Side-chain chemistry of a minibinder against an Adhaeribacter DUF1801 protein

The site on this DUF1801 domain-containing protein from Adhaeribacter posed a problem of mixed chemistry. Its strands and loops placed aromatic rings and methionines among lysines and histidines, so a binder had to cover nonpolar surface while satisfying polar groups that would otherwise face water. All structures and binding effects described here were inferred by computation, and none was measured.

Target sequence: MTTIEEYIDAQPENLQPILHELRQLILITAPEFQESLKWGMPNYGLKKNICYLAAQKDKYVNFGFHEANLLHDAENLLEGTGAKMRHIKVYSLADIKTEAFQNLILQSLEQGKAKPVKKAQKTVS

Starting sequence of the 93-residue binder: MELDEKDKDYLVEAFFEELERIREKHDEYEEEFPDSPMFERTFKRFEELIEAFKKAIDEGKIKEAYELLEKFIEEVEKFIEEVKRELRRRRRR

The predicted pose of the binder on its target:
């Protein structure tokens, strides 16, 4: 079983500081998140997946958000073509806009706590 | 060399986009039917392909990486169609 630390240590050296910084930012900002590996990549969420980190070869880290369509992205950091999913490409530590990233993380946390898990399969009879 | 790097860049980006499709379609299913064990075998197959792909990229096996990407795209398409079918089936009853 690969740990998050093992994942980061396996990445190219230029991305390891980025991954460490983003990981710390996520967990400090949203300590309620559960950290795990999903599909081989760091995943953060409550009952549902909320955000993740994905190293892209030796070029950048994708900081992804599952329901980014619900987020207010004042600095237009999010990109992507999915219906709900967006990501931020982080090429260096200078790309980590700490306050803006924390704001997106906090909004994601609040959305995850407020989103009703429909439990649509809660008793029909 | 340079050709290998362009191929690796393309392959890694294309593979990431397929992972995004998995994430989004799985979210769609989990929204309506949380904690379903239905796709456990499929997810194990995805993780095997993900691991093999990363290894092929790391070892510079470009032809193998293309074959793995093609196989992954096929498996993702099957997954997406199965999710669509299951959503229709379960919504009816």
């Amino acid at each position: 079983m690969t740990t998050i630390e093992e994942y980061i240590d396996a990445q190219p050296e230029n991305l390891q500081p980025i991954l460490h910084e983003l990981r710390q930012l996520i967990l400090i900002t949203a300590p309620e998140f559960q950290e795990s590996l999903k599909w081989g990549m760091p995943n953060y969420g409550l009952k549902k997946n909320i955000c993740y980190l994905a190293a892209q070869k030796d070029k950048y880290v994708n900081f992804g958000f599952h329901e980014a369509n619900l987020l207010h992205d004042a600095e237009n950091l999010l990109e992507g073509t999915g219906a709900k999913m967006r990501h931020i490409k982080v090429y260096s530590l200078a790309d980590i806009k700490t306050e803006a990233f924390q704001n997106l993380i906090l909004q994601s946390l609040e959305q995850g706590k407020a989103k009703p898990v429909k439990k649509a399969q809660k008793t029909v009879s | 060399m340079e050709l290998d790097e362009k191929d690796k860049d393309y392959l890694v980006e294309a593979f990431f986009e397929e992972l995004e499709r998995i994430r989004e379609k799985h979210d769609e299913y989990e929204e309506e039917f949380p904690d379903s064990p239905m796709f456990e075998r499929t997810f194990k197959r995805f993780e095997e392909l993900i691991e093999a792909f990363k290894k092929a990229i790391d070892e510079g096996k470009i032809k193998e990486a293309y074959e793995l990407l093609e196989k992954f795209i096929e498996e993702v398409e099957k997954f997406i169609e199965e999710v669509k079918r299951e959503l229709r089936r379960r919504r009816r009853r």

The binder met the site mainly through its first helix, assisted by the second. Each trial mutated the parent, meaning the best design at that point, and was compared with it. All mutations were in the binder, and their partners are identified as the target's.

1. Phe16Met/Phe43Trp changed a first-helix ring resting on target Tyr52, Gln56, Asn62 and His87, and a second-helix ring against target Trp39. Here the mutations lowered predicted binding sharply. No reliable pose emerged, so lost aromatic packing at position 16 could not be distinguished from crowding at 43.

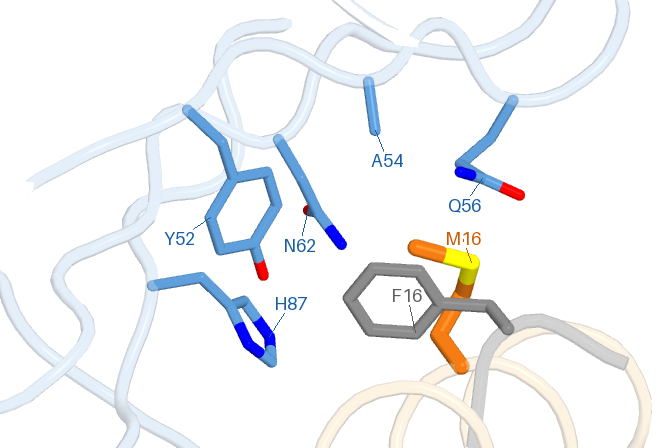
Phe16Met near target Tyr52, Gln56, Asn62 and His87, with the old side chain gray, the new one orange and target residues blue. Each close-up shows one of several predicted models, with close polar atoms joined by dashes; the text goes by what most predictions agree on, which may be fewer bonds.

2. Arg23Ile/Glu31Ala replaced an arginine lying against target Trp39, Tyr52, His66 and Met85, and a glutamate paired with target Lys118. Once both were in the sequence, predicted affinity was higher, and the variant became the parent. Ile23 retained Trp39 and Met85, while Ala31 had no lasting partner. Binder Glu13 gained a salt bridge to target Lys89, and binder Phe16 reached target Met41 and Ala54. Isoleucine plausibly suited this nonpolar patch better than a charged group, although neither mutation was tested alone.

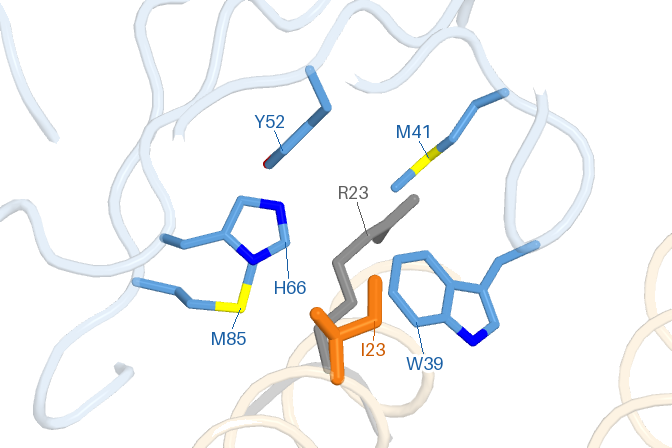
Arg23Ile beside target Trp39, Met41, Tyr52, His66 and Met85.

3. Glu5Met/Phe16Tyr altered a salt bridge to target Lys57 and the ring seated on the target's strands. The variant was predicted to bind far less tightly than the parent. Met5 found no partner, and Tyr16 kept target Met41, Ala54 and Gln56 but left Tyr52 and Asn62. Binder Asp9 and Val12 also lost Lys57. The added hydroxyl may have fitted poorly and shifted the helix.

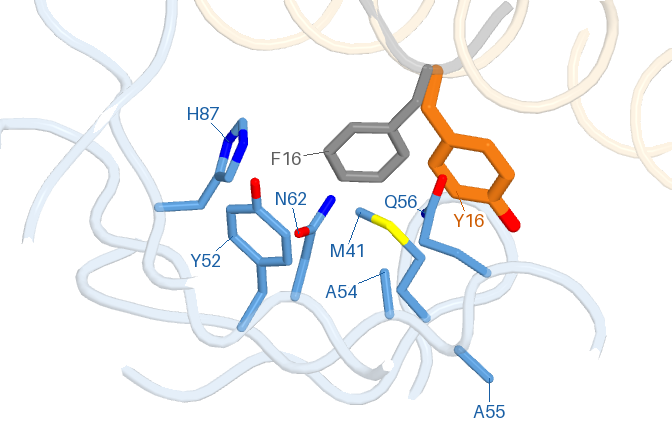
Phe16Tyr among target Met41, Tyr52, Ala54, Gln56 and Asn62.

4. Glu13Met/Glu20Lys removed two acids: Glu13 bonded to target Tyr60 and Lys89, while Glu20 hydrogen-bonded to target Tyr52 and His87 and lay against Met85. According to the prediction, the pair made the binder worse at holding the target. Met13 only grazed its former partners, and Lys20 kept just Met85. Neither side chain could readily stand in for a carboxylate, which probably explained the loss.

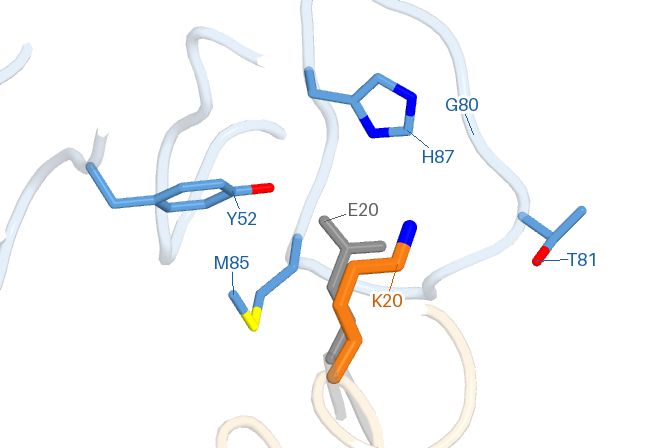
Glu20Lys near target Tyr52, Met85 and His87.

5. Glu17Gln/Glu24Lys addressed a target loop, where Glu17 hydrogen-bonded to Thr81 and Glu24 lay along Ala83, Lys84 and Met85, bonding to the backbone of the first two. Following these mutations, the binder was expected to bind far less tightly. It could not be placed with confidence. Lysine cannot accept backbone hydrogen bonds and might have been repelled by target Lys84.

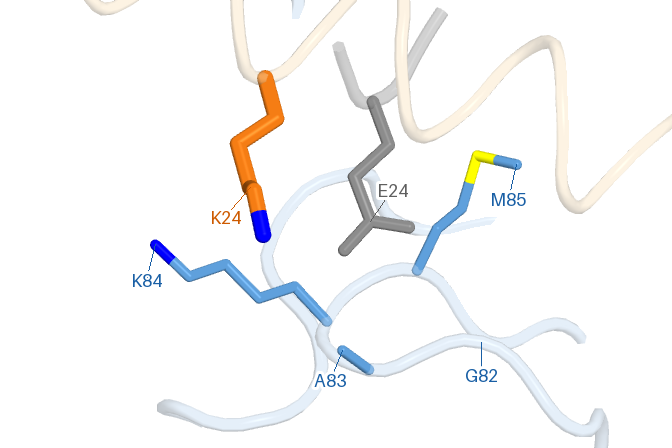
Glu24Lys beside target Gly82, Ala83, Lys84 and Met85.

6. Glu2Ser/Ile80Val changed residues in the first and third helices, neither in regular contact with the target. When the pair was modeled, the complex was essentially unaffected. The replacements also stayed clear of the interface, and the parent was retained.

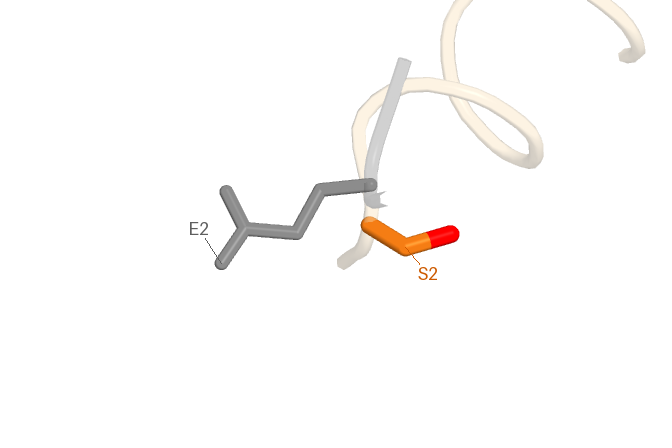
Glu2Ser, with no target residue close enough to be drawn.

7. Glu13Tyr/Ile23Val replaced the acid serving target Tyr60 and Lys89 and shortened the side chain on target Trp39 and Met85. Here the mutations lowered predicted binding. Val23 kept both partners, but Tyr13 had none, and binder Leu19 left Trp39. A new salt bridge from binder Glu5 to target Lys59 apparently could not offset the missing carboxylate, the thinner packing, or both.

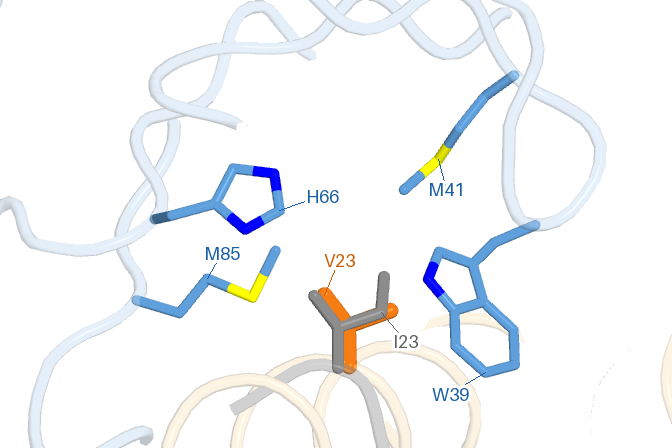
Ile23Val near target Trp39, Met41, His66 and Met85.

8. Glu17Arg/Asp27Gly changed the hydrogen-bond partner of target Thr81 and that of target Asn49 and His66. Once these were introduced, computed affinity was lower. Arg17 scarcely reached Thr81, Gly27 made no lasting contact, and binder Glu20 lost its bonds to target Tyr52 and His87. Besides removing a polar anchor, glycine may have loosened the helix.

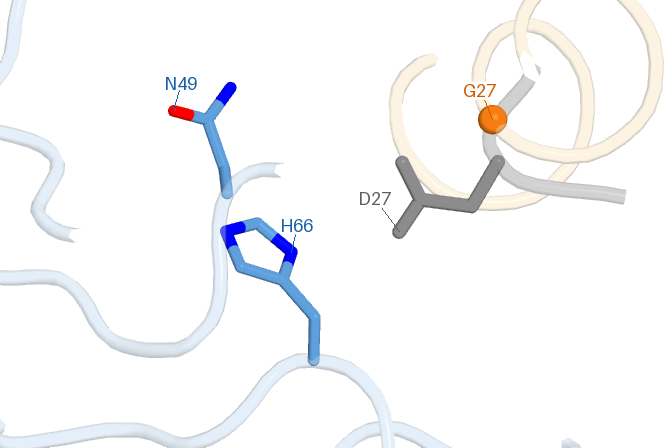
Asp27Gly opposite target Asn49 and His66.

9. Ile23Ala/Glu24Leu altered adjacent residues, one against target Trp39 and Met85, the other bonded to the target backbone at Ala83 and Lys84. This variant was predicted to bind much less tightly than the parent. Its pose was uncertain, but alanine would have covered less nonpolar surface, and leucine could not have supplied the hydrogen bonds.

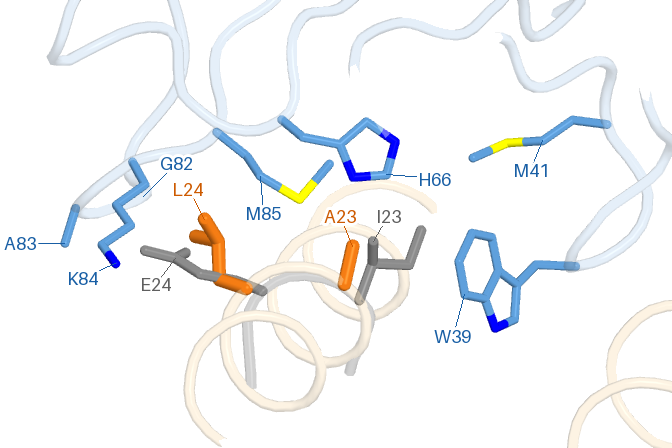
Ile23Ala/Glu24Leu laid onto the parent's pose, near target Trp39, Ala83, Lys84 and Met85.

10. Leu19Glu/Glu24Gln put a charge where leucine touched target Trp39 and neutralized the acid at the target's Ala83–Met85 loop. According to the prediction, the binder became far worse at holding the target. No dependable pose was obtained. Since glutamine preserves glutamate's size and some hydrogen bonding, the carboxylate beside the tryptophan was a plausible, though unproven, cause.

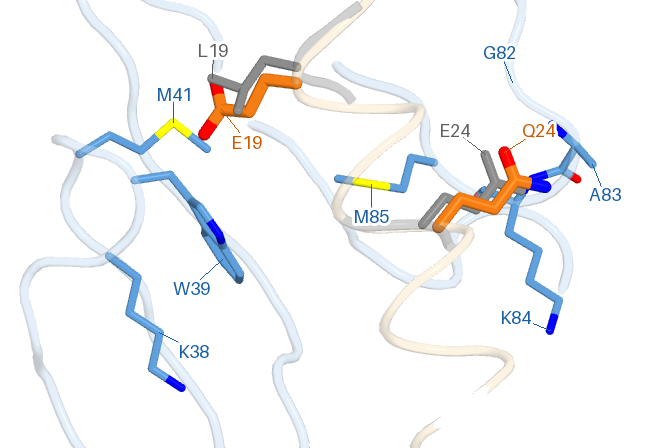
Leu19Glu/Glu24Gln laid onto the parent's pose, near target Trp39, Met41, Lys84 and Met85.

11. Glu24Leu/Glu47Lys combined a change at that same target loop with a charge reversal at a second-helix residue lacking a steady partner. Following the mutations, the binder was expected to bind far more weakly. Again no pose was convincing. Leu24 recurred from trial 9, suggesting that it suited the polar loop poorly, although Lys47 could have contributed.

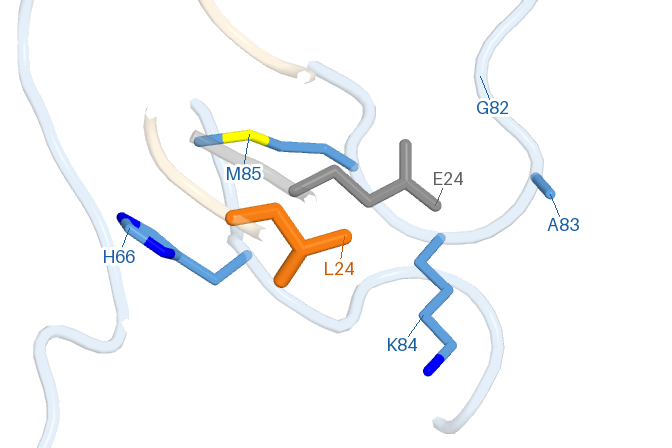
Glu24Leu near target His66, Ala83, Lys84 and Met85.

12. Glu13Pro/Glu24His replaced the acids engaging target Tyr60 and Lys89 and the target backbone at Ala83 and Lys84. When the pair was modeled, the complex was greatly destabilized. Its geometry remained unresolved. Proline lacks the amide hydrogen needed within a helix and may have distorted the main binding element, leaving histidine's own effect unknown.

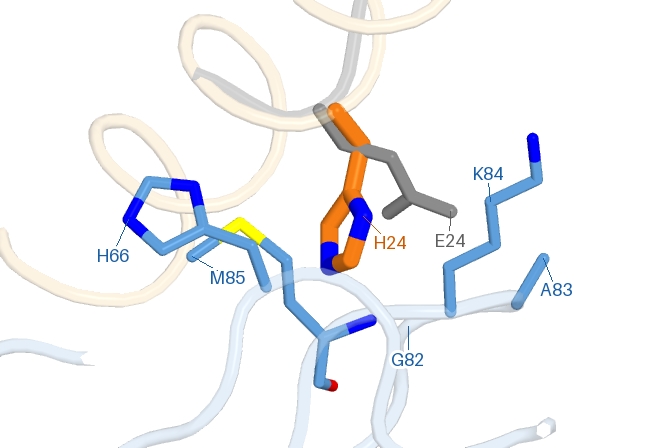
Glu24His laid onto the parent's pose, near target His66, Ala83, Lys84 and Met85.

13. Asp27Ala/Ile50Val shortened the residue bonded to target Asn49 and His66 and a second-helix residue that just brushed target Trp39. Here the mutations lowered predicted binding steeply. Neither replacement maintained contact. Because alanine favors helices, this result and trial 8 together pointed toward the lost hydrogen bonds, though Val50 may have added to the cost.

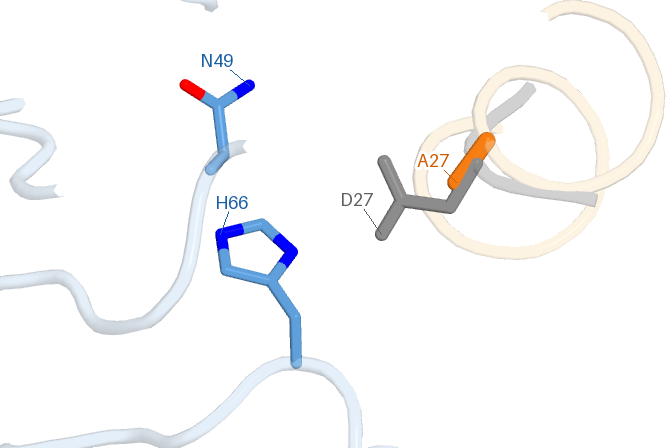
Asp27Ala opposite target Asn49 and His66.

14. Asp27Glu/Phe43Tyr lengthened the acid facing target Asn49 and His66 and added a hydroxyl to a ring that only skimmed target Trp39. Once both were present, predicted affinity was higher, and this variant became the parent. Glu27 preserved both hydrogen bonds and also packed against Asn49, while Tyr43 lay on Trp39 and bonded to its backbone. Binder Glu24 lost its bond to target Ala83. Greater reach at either mutated position could have explained the gain.

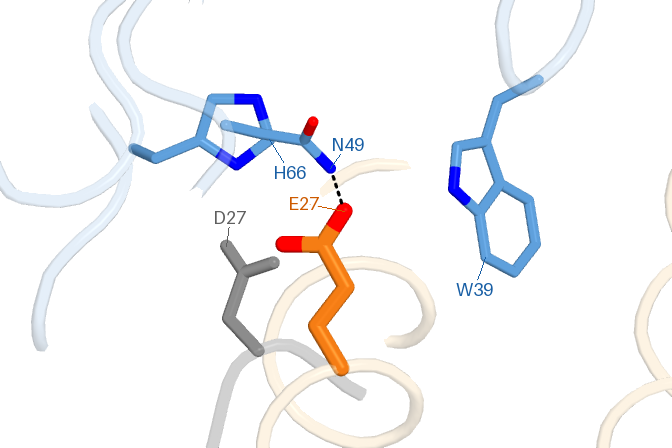
Asp27Glu near target Trp39, Asn49 and His66.

15. Glu13Asn/Ile23Arg changed the partner of target Tyr60 and Lys89 and restored arginine where isoleucine covered target Trp39 and Met85. The variant was predicted to bind far less tightly than the new parent. Asn13 lost the salt bridge and hardly reached Tyr60. Arg23 added target Met41 and Tyr52, but binder Lys8 and Val12 left target Lys57 and Gln56, respectively. Arginine's wider contact probably did not repay the cost of burying its charge and losing Glu13.

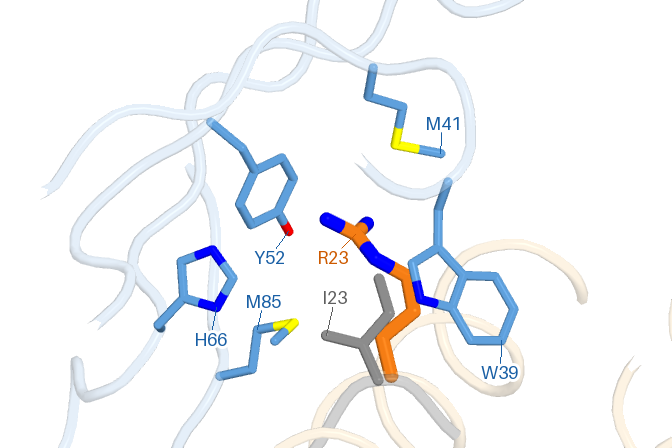
Ile23Arg among target Trp39, Met41, Tyr52, His66 and Met85.

16. Glu24His/Glu32Lys changed a residue that by now only packed against target Lys84 and Met85, and another without a regular partner. According to the prediction, the binder was no better or worse at holding the target, so the parent stood. His24 kept the same packing, and Lys32 remained unengaged. Glutamate was therefore dispensable at 24 in this parent, and the loss in trial 12 may have reflected proline or the earlier parent's backbone bonds.

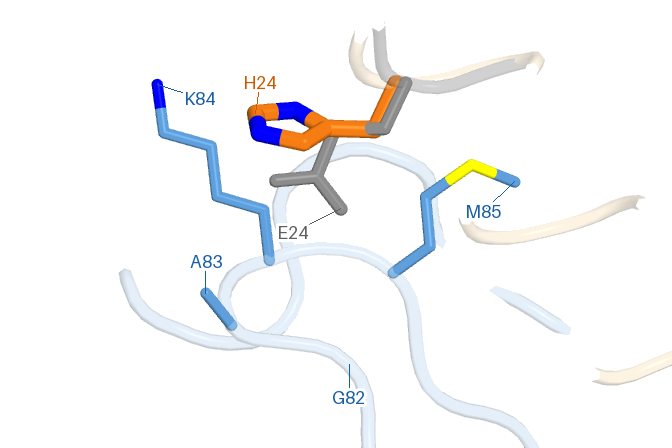
Glu24His beside target Gly82, Ala83, Lys84 and Met85.

17. Arg21Glu/Tyr43Glu reversed a charge with no steady partner and replaced the tyrosine bonded to target Trp39. Following these mutations, the binder was expected to bind about as tightly as the parent, which was kept. Glu21 stayed unengaged and Glu43 still touched Trp39, while binder Glu47 took over hydrogen bonding to that residue's backbone. This substitute may have concealed the loss of the tyrosine.

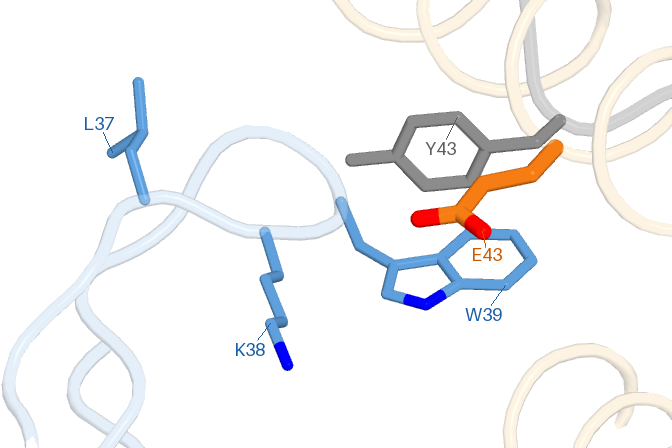
Tyr43Glu near target Leu37, Lys38 and Trp39.

18. Lys8Arg/Glu20Gln altered a residue against target Lys57 and the acid engaging target Tyr52, His87 and Met85. When the pair was modeled, the stability of the complex was largely unaffected. Arg8 kept Lys57, and Gln20 kept His87 and Met85 but not Tyr52. Binder Glu5 and Asp9 lost their bridges to Lys57, while binder Glu24 regained the target's Ala83 backbone. An amide apparently sufficed at 20, perhaps helped by such compensation.

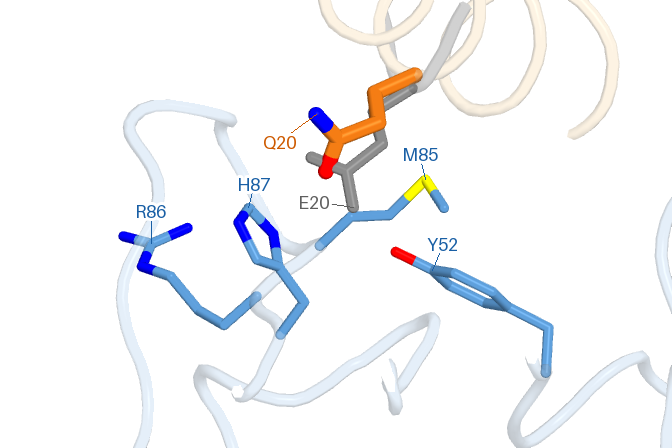
Glu20Gln near target Tyr52, Met85, Arg86 and His87.

The best design overall was that of trial 14, carrying Arg23Ile/Asp27Glu/Glu31Ala/Phe43Tyr. It was predicted to bind far better than the starting design, with a confidently modeled interface.

Final sequence: MELDEKDKDYLVEAFFEELERIIEKHEEYEAEFPDSPMFERTYKRFEELIEAFKKAIDEGKIKEAYELLEKFIEEVEKFIEEVKRELRRRRRR

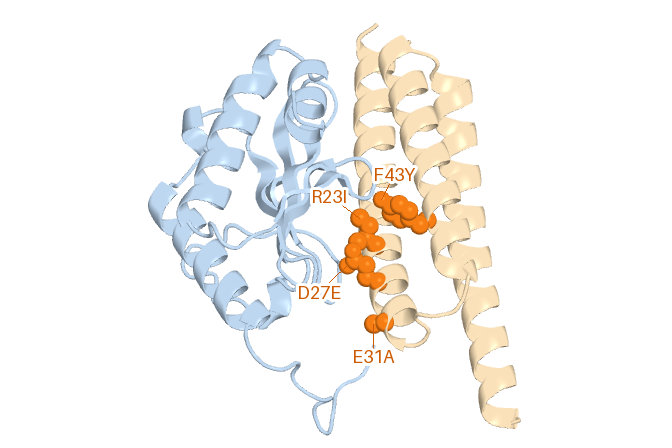
The final complex, with the target pale blue, the binder pale orange and side chains differing from the start as orange spheres.

Within the limits of paired mutations, the predictions favored nonpolar packing interspersed with well-placed hydrogen-bond acceptors. Binder Phe16 suited the target's strands around Tyr52 and Gln56, while Leu19 and Ile23 covered target Trp39, with Ile23 also reaching Met85. The favored polar anchors were Glu13 for target Tyr60 and Lys89, glutamate or glutamine at 20 for target His87, and an acid at 27, glutamate in the best design, for target Asn49 and His66. Tyr43 bonded to the target's Trp39 backbone, although glutamate was tolerated there when binder Glu47 supplied that bond. Position 24 accepted glutamate or, in the later parent, histidine, and the salt bridges to target Lys57 appeared less critical.

The predictions disfavored variants with methionine or tyrosine at 16, a charge at 19 or 23, smaller residues at 23, lysine at 20, or leucine or lysine at 24. They also argued against replacing Glu13, stripping the acid from 27, or placing proline or glycine within the binding helix.